Biochemist: Which surface does this minibinder cover? The target is an archaeal ArnR1-like winged helix-turn-helix domain-containing protein.

Target sequence: MSLEFLTRSDVREILFELMWGDRFVRDLKTKTSSDDEFIEIKKRLLEDELVYDLRGDNNSPYLSLTDKGVAIVNRLYEVERILEGEDIDAD

Starting binder: MTLEEFFEMLIEHFKGSPGFDRAARAFLRRAFDAFVAQGLSRRAIEPELPAAYREYQKEERRRRAQ

This is the structural model for those sequences.
Amino acid sequence: MSLEFLTRSDVREILFELMWGDRFVRDLKTKTSSDDEFIEIKKRLLEDELVYDLRGDNNSPYLSLTDKGVAIVNRLYEVERILEGEDIDAD
Amino acid sequence: MTLEEFFEMLIEHFKGSPGFDRAARAFLRRAFDAFVAQGLSRRAIEPELPAAYREYQKEERRRRAQ
Repeated sequence: MSLEFLTRSDVREILFELMWGDRFVRDLKTKTSSDDEFIEIKKRLLEDELVYDLRGDNNSPYLSLTDKGVAIVNRLYEVERILEGEDIDAD
Repeated sequence: MTLEEFFEMLIEHFKGSPGFDRAARAFLRRAFDAFVAQGLSRRAIEPELPAAYREYQKEERRRRAQ
């Protein structure tokens, strides 16, 4: 997986949603501009083993982060906090 | 912002998760209160609460599979 992929806003929004808990696929699709784009993102996330593709009640698909996915998301979240002006500036 | 307002802000993030219910909310309240009692700052609580919830979800899936 390239670092460029992780810098895409739609990818970051999907990963940050998953940071807070498992998410139904139907809810994650709203983060992308089209279903085709979501399918491509999900495929890449699965190929790099960042998510599990699971089924809930009524055969509703949802995604859950793997341990690798959690490690990546936590680092991305910290970077976002720093970029948003979290106080780590040297005094 | 008050601690209660901070908790409610965080809870909004979990409401979209499969199976979120009153028990899940109660778990998150207990975890939040424990982190506060441990002296964690709000900045430190932000990543700890979702980590605790992920373990809670894993436990719930394990229990339902039995």

Structural biologist: It covers the target's helical Trp20, the loop from Gly21 to Phe24, and a helix bearing Val70, Tyr77 and Arg81, using its first and third helices and a loop. These structures and binding effects are predictions, and experiments might disagree.

Biochemist: What about His13Tyr + Glu46His + Gln57Ala? On the target, His13 touches Trp20 and Arg23, Glu46 hydrogen-bonds to Tyr77, and Gln57 to the Asp22 backbone.

Structural biologist: Computed binding goes down, so the start remains the working design. Tyr13 and His46 keep those partners, but Ala57 lets go of Asp22. That loss may contribute, though the edits aren't separated.

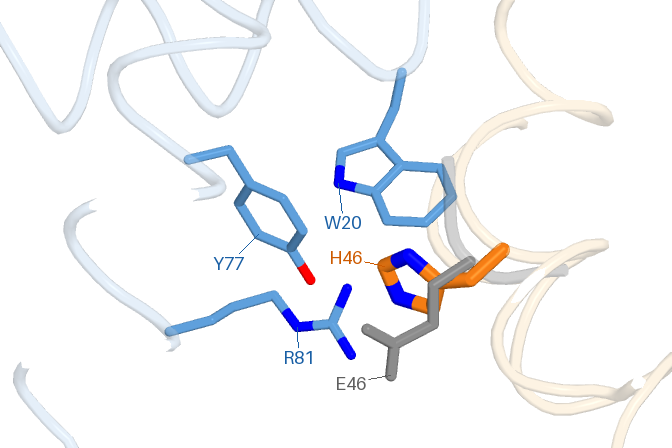
Glu46His beside target Trp20, Tyr77 and Arg81, with the old side chain gray, the new orange and target residues blue. Each close-up shows one of several predicted models, with close polar atoms joined by dashes; the text counts only contacts that most of the models share.

Biochemist: And Gly16His, in the first helix, where glycine only grazes target Asp22, Arg23 and Asp27?

Structural biologist: Predicted binding is about the same, and glycine stays. Histidine rests against Arg23, apparently adding little.

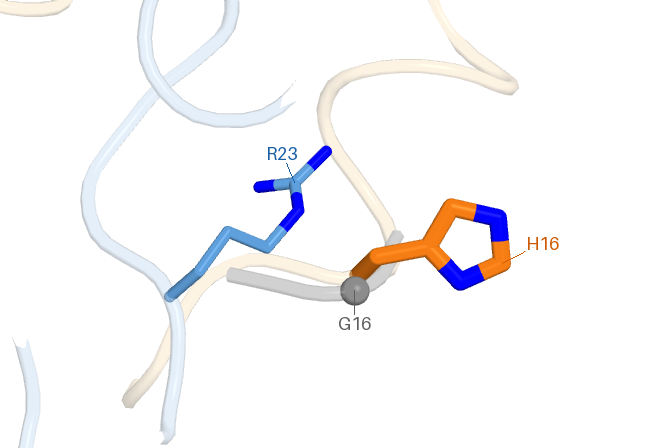
Gly16His beside target Arg23.

Biochemist: His13 lies against target Trp20 and hydrogen-bonds to Arg23. What does His13Met do?

Structural biologist: The calculation is indifferent, so it isn't kept. Methionine preserves both contacts, probably because it also suits an aromatic neighbor and the hydrogen bond uses the binder's backbone.

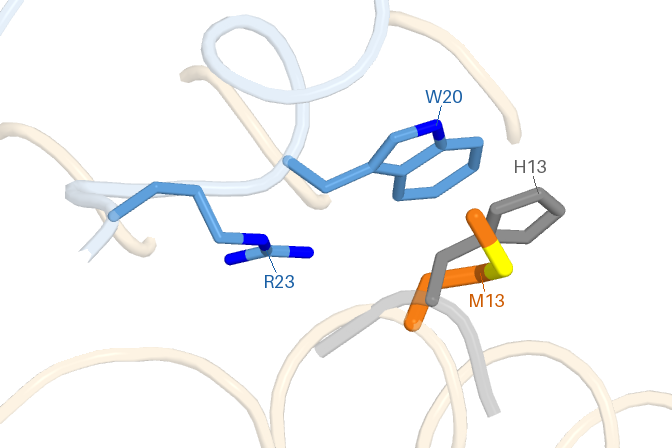
His13Met with target Trp20 and Arg23.

Biochemist: In the third helix, Arg54 leans on target Val70. How does Arg54His fare?

Structural biologist: It is predicted to bind far better and becomes the working design. Histidine sits against target Val70 and Leu65 and hydrogen-bonds to the Leu65 backbone. A compact ring likely combines packing and polar bonding here more readily than flexible arginine.

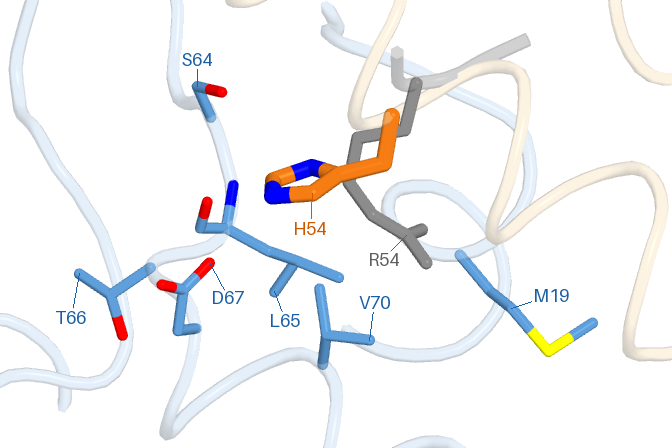
Arg54His among target Leu65, Asp67 and Val70.

Biochemist: Take His13Phe + Arg43Lys + Lys58Tyr. His13 meets target Trp20 and Arg23, Arg43 meets target Arg81, and Lys58 forms a salt bridge with target Asp67.

Structural biologist: The variant is disfavored by the calculation and dropped. Phe13 and Lys43 retain their partners, while Tyr58 only brushes target Tyr52. The salt bridge is gone, but no single edit can be blamed.

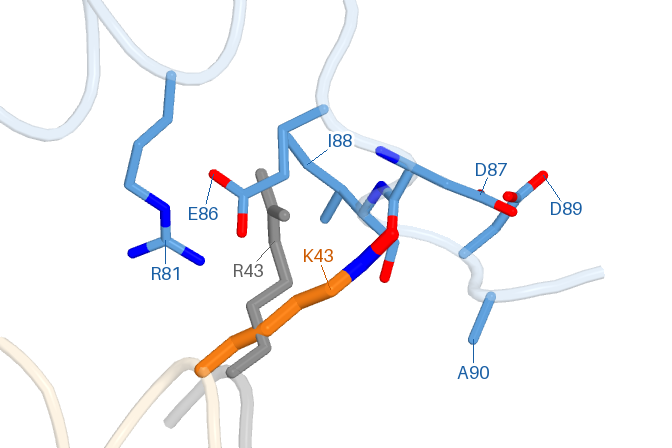
Arg43Lys near target Arg81, Glu86 and Asp89.

Biochemist: What about Phe14Leu, replacing a first-helix ring that touches target Trp20?

Structural biologist: It is predicted to bind worse, so phenylalanine stays. Leucine scarcely reaches Trp20, and binder Ser17 loses its hydrogen bond to target Asp22. Looser packing around the tryptophan is a plausible cause.

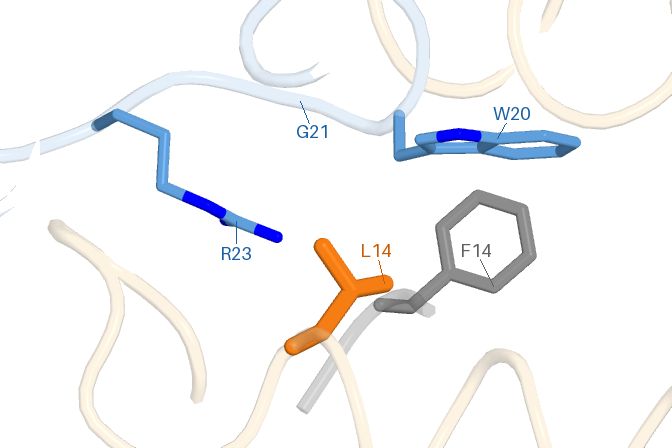
Phe14Leu with target Trp20, Gly21 and Arg23.

Biochemist: Pro18, in the binder's loop, nestles against target Asp22, Arg23, Phe24 and Tyr62. And Pro18Ile?

Structural biologist: Computed binding goes up, and the edit joins the working design. Isoleucine keeps those neighbors and adds a backbone-to-backbone hydrogen bond with Asp22. Proline lacks an amide hydrogen to donate, which may explain the gain.

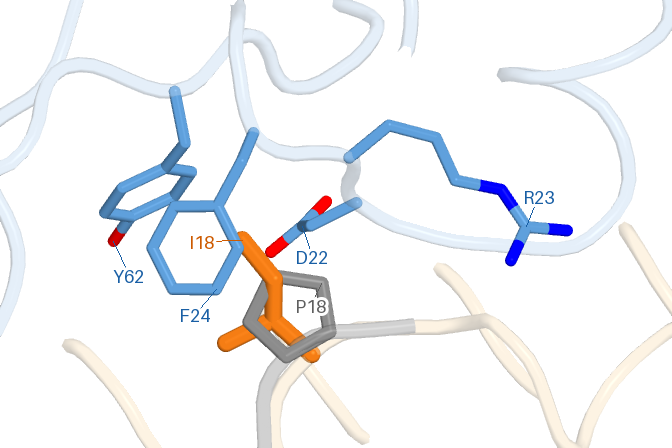
Pro18Ile against target Asp22, Arg23, Phe24 and Tyr62.

Biochemist: Consider Phe14Trp + Ser17Lys + Arg61Leu. On the target, Phe14 touches Trp20, Ser17 touches Gly21, and Arg61 pairs with Asp22 while contacting Leu54 and Ser64.

Structural biologist: That is computed to be highly unfavorable and is discarded. Trp14 adds a hydrogen bond to the Trp20 backbone, but Lys17 brings positive charge near target Arg23, and Leu61 gives up the salt bridge. Binder Ile18 also loses its backbone bond. Repulsion and lost bonds could both contribute.

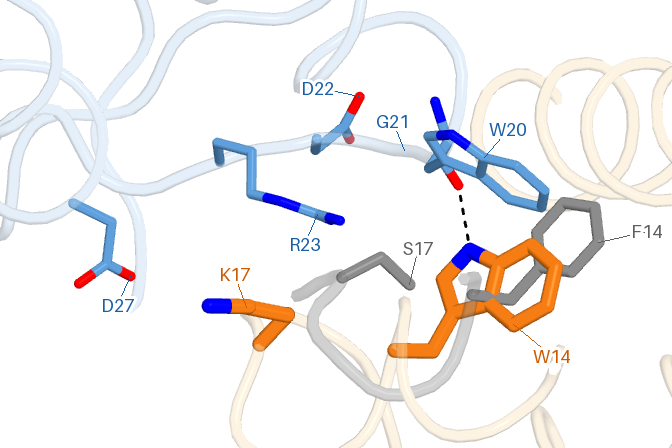
Ser17Lys and Phe14Trp near target Trp20, Asp22 and Arg23.

Biochemist: How about His13Ile + Ser17Gln + Ile18Tyr? The old residues cover target Trp20, the adjoining loop and Tyr62.

Structural biologist: Computed binding drops sharply, and the working design stands. Most contacts survive and Tyr18 also reaches target Gly56, though binder Tyr53 leaves Trp20. The contacts don't explain so large a fall.

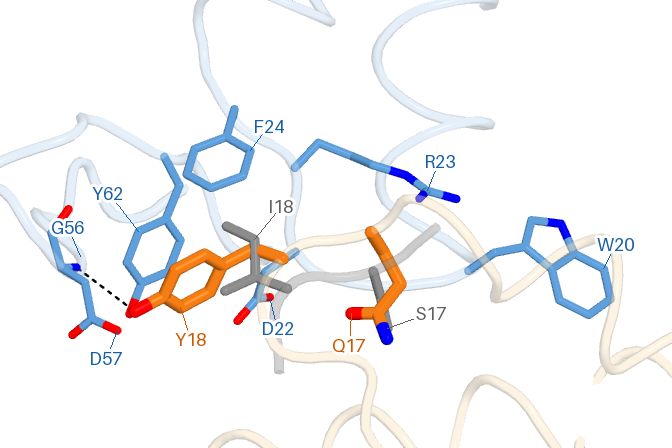
Ile18Tyr and Ser17Gln with target Arg23, Phe24, Gly56 and Tyr62.

Biochemist: Gly16 now hydrogen-bonds through its backbone to target Arg23. What happens with Gly16Asp?

Structural biologist: Predicted binding hardly moves, so glycine remains. Despite their opposite charges, aspartate only skims Arg23 and forms no salt bridge.

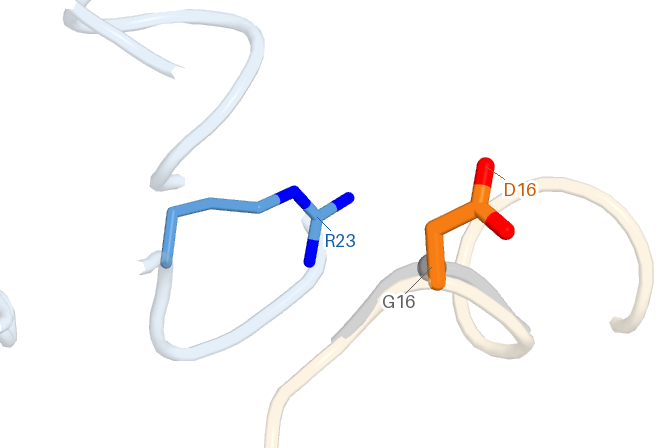
Gly16Asp beside target Arg23.

Biochemist: And Phe14Val, again replacing the ring against target Trp20?

Structural biologist: It comes out about level in the calculation and isn't adopted. Valine maintains the Trp20 packing that leucine largely loses. Contact may therefore matter more than size, although the binder's loop also differs between those variants.

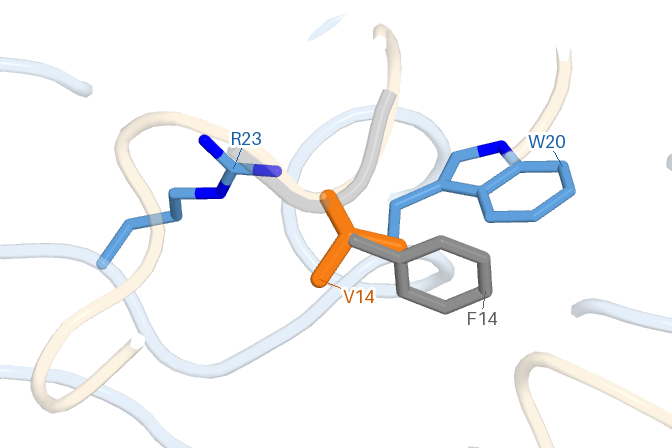
Phe14Val with target Trp20 and Arg23.

Biochemist: What of Arg61Lys? This third-helix arginine pairs with target Asp22, touches Leu54 and hydrogen-bonds to Ser64.

Structural biologist: Computed binding is essentially unchanged, and arginine stays. Lysine keeps the salt bridge and packing, suggesting that the lost Ser64 bond is dispensable.

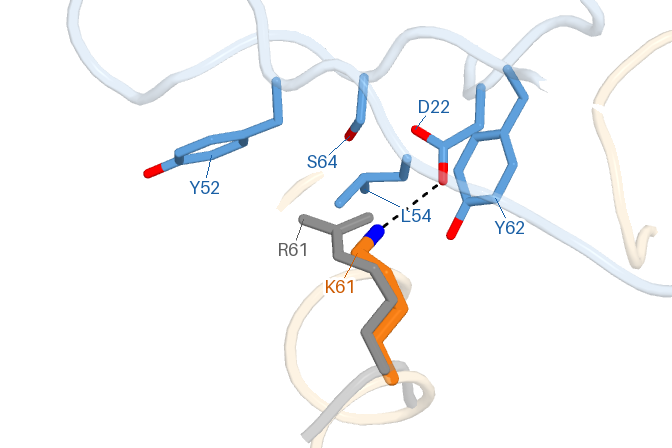
Arg61Lys among target Asp22, Leu54 and Ser64.

Biochemist: Leu10, in the first helix, also rests on target Trp20. How does Leu10Val do?

Structural biologist: It is predicted to bind far worse and is set aside. Valine makes no lasting target contact, and hydrogen bonds from binder His13 to target Arg23 and binder Glu46 to target Tyr77 disappear. Leucine's extra reach probably helps seat the wider interface.

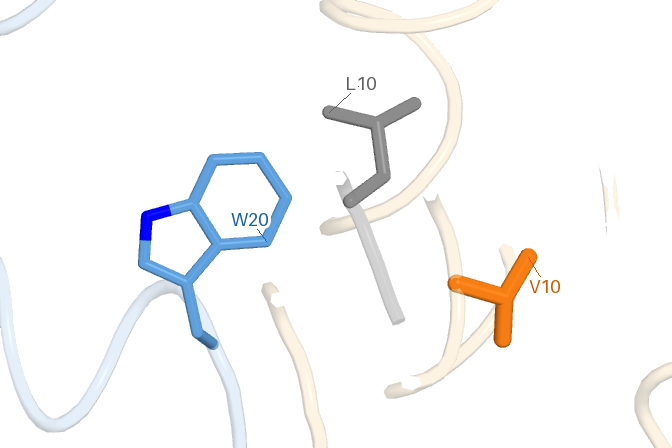
Leu10Val with target Trp20.

Biochemist: What about Ile18Val + Pro47His + Pro50Arg? Ile18 lies on the target's loop and Tyr62. In the third helix, Pro47 grazes target Met19 and Asn74, and Pro50 touches Met19 and Trp20.

Structural biologist: This variant is favored by the calculation and becomes the working design. Val18 keeps isoleucine's contacts, His47 hardly meets Asn74, and Arg50 retains the packing while hydrogen-bonding to Asn74. Binder His54 now bonds to target Asp67. The new bonds may help, as may removing helical prolines, but the credit can't be divided.

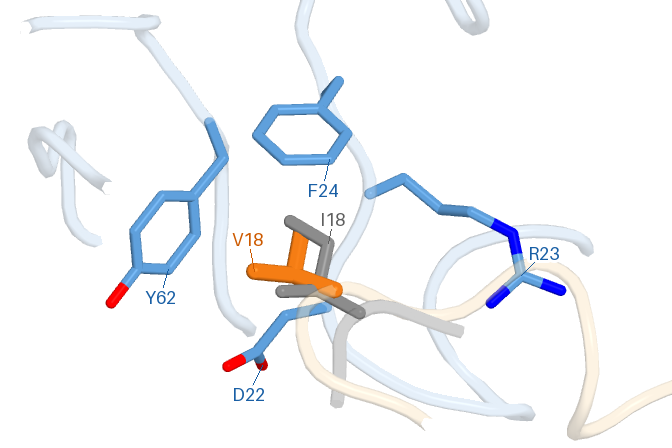
Ile18Val against target Asp22, Arg23, Phe24 and Tyr62.

Biochemist: And Lys58Asn, at the salt bridge to target Asp67?

Structural biologist: There is little predicted difference, and lysine is retained. Asparagine just brushes target Ser64, and both the bridge and binder His54's bond to Asp67 vanish. Neither seems essential.

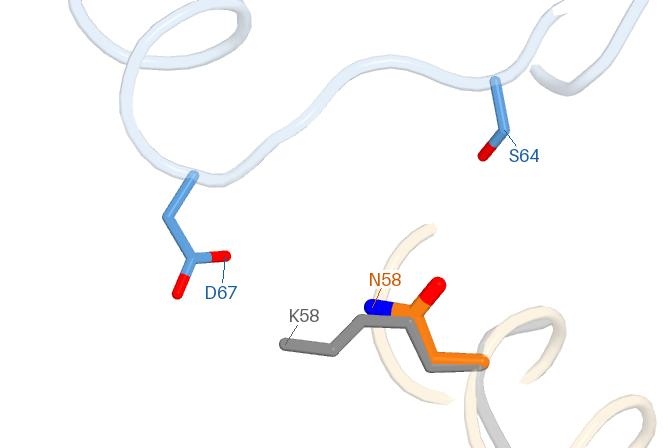
Lys58Asn near target Ser64 and Asp67.

Biochemist: How does Leu10Phe + Arg50Lys + His54Tyr fare? On the target, Leu10 meets Trp20; Arg50 meets Met19, Trp20 and Asn74; and His54 meets Leu65, Asp67 and Val70.

Structural biologist: It is computed to be unfavorable and isn't kept. Phe10 stays on Trp20, Lys50 loses the Asn74 bond, and Tyr54 adds hydrogen bonds to the target backbone from Leu65 to Asp67. The lost bond or bulkier rings might outweigh those additions.

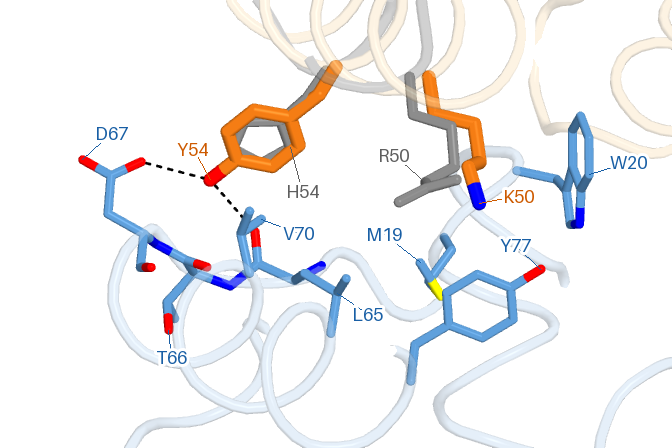
His54Tyr and Arg50Lys with target Met19, Trp20, Leu65, Asp67 and Val70.

Biochemist: Which design is best overall?

Structural biologist: The one carrying Pro18Val + Pro47His + Pro50Arg + Arg54His, which is predicted to bind far better than the start.

Its sequence: MTLEEFFEMLIEHFKGSVGFDRAARAFLRRAFDAFVAQGLSRRAIEHELRAAYHEYQKEERRRRAQ

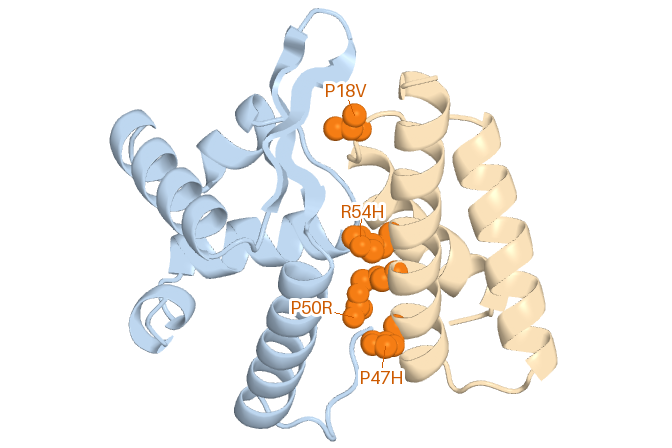
The final complex, with the target pale blue, the binder pale orange and side chains that differ from the start as orange spheres.

Biochemist: So what does this target want from a binder?

Structural biologist: The predictions favor hydrophobic cover for target Trp20, with leucine's reach at binder position 10 and a residue that stays in contact at 14, such as phenylalanine or valine. At 18 they favor isoleucine or valine, packing against the target's loop while bonding through the backbone to Asp22. At 54 they favor histidine against target Leu65 and Val70.

Arginine at 50, reaching target Asn74, is favored as part of a combination, and either arginine or lysine at 61 pairs with target Asp22. The calculations argue against valine at 10 and leucine at 14. More tentatively, because those edits come in groups, they disfavor positive charge at 17 beside target Arg23, larger residues at 17 and 18 together, and giving up the bonds to target Asp22.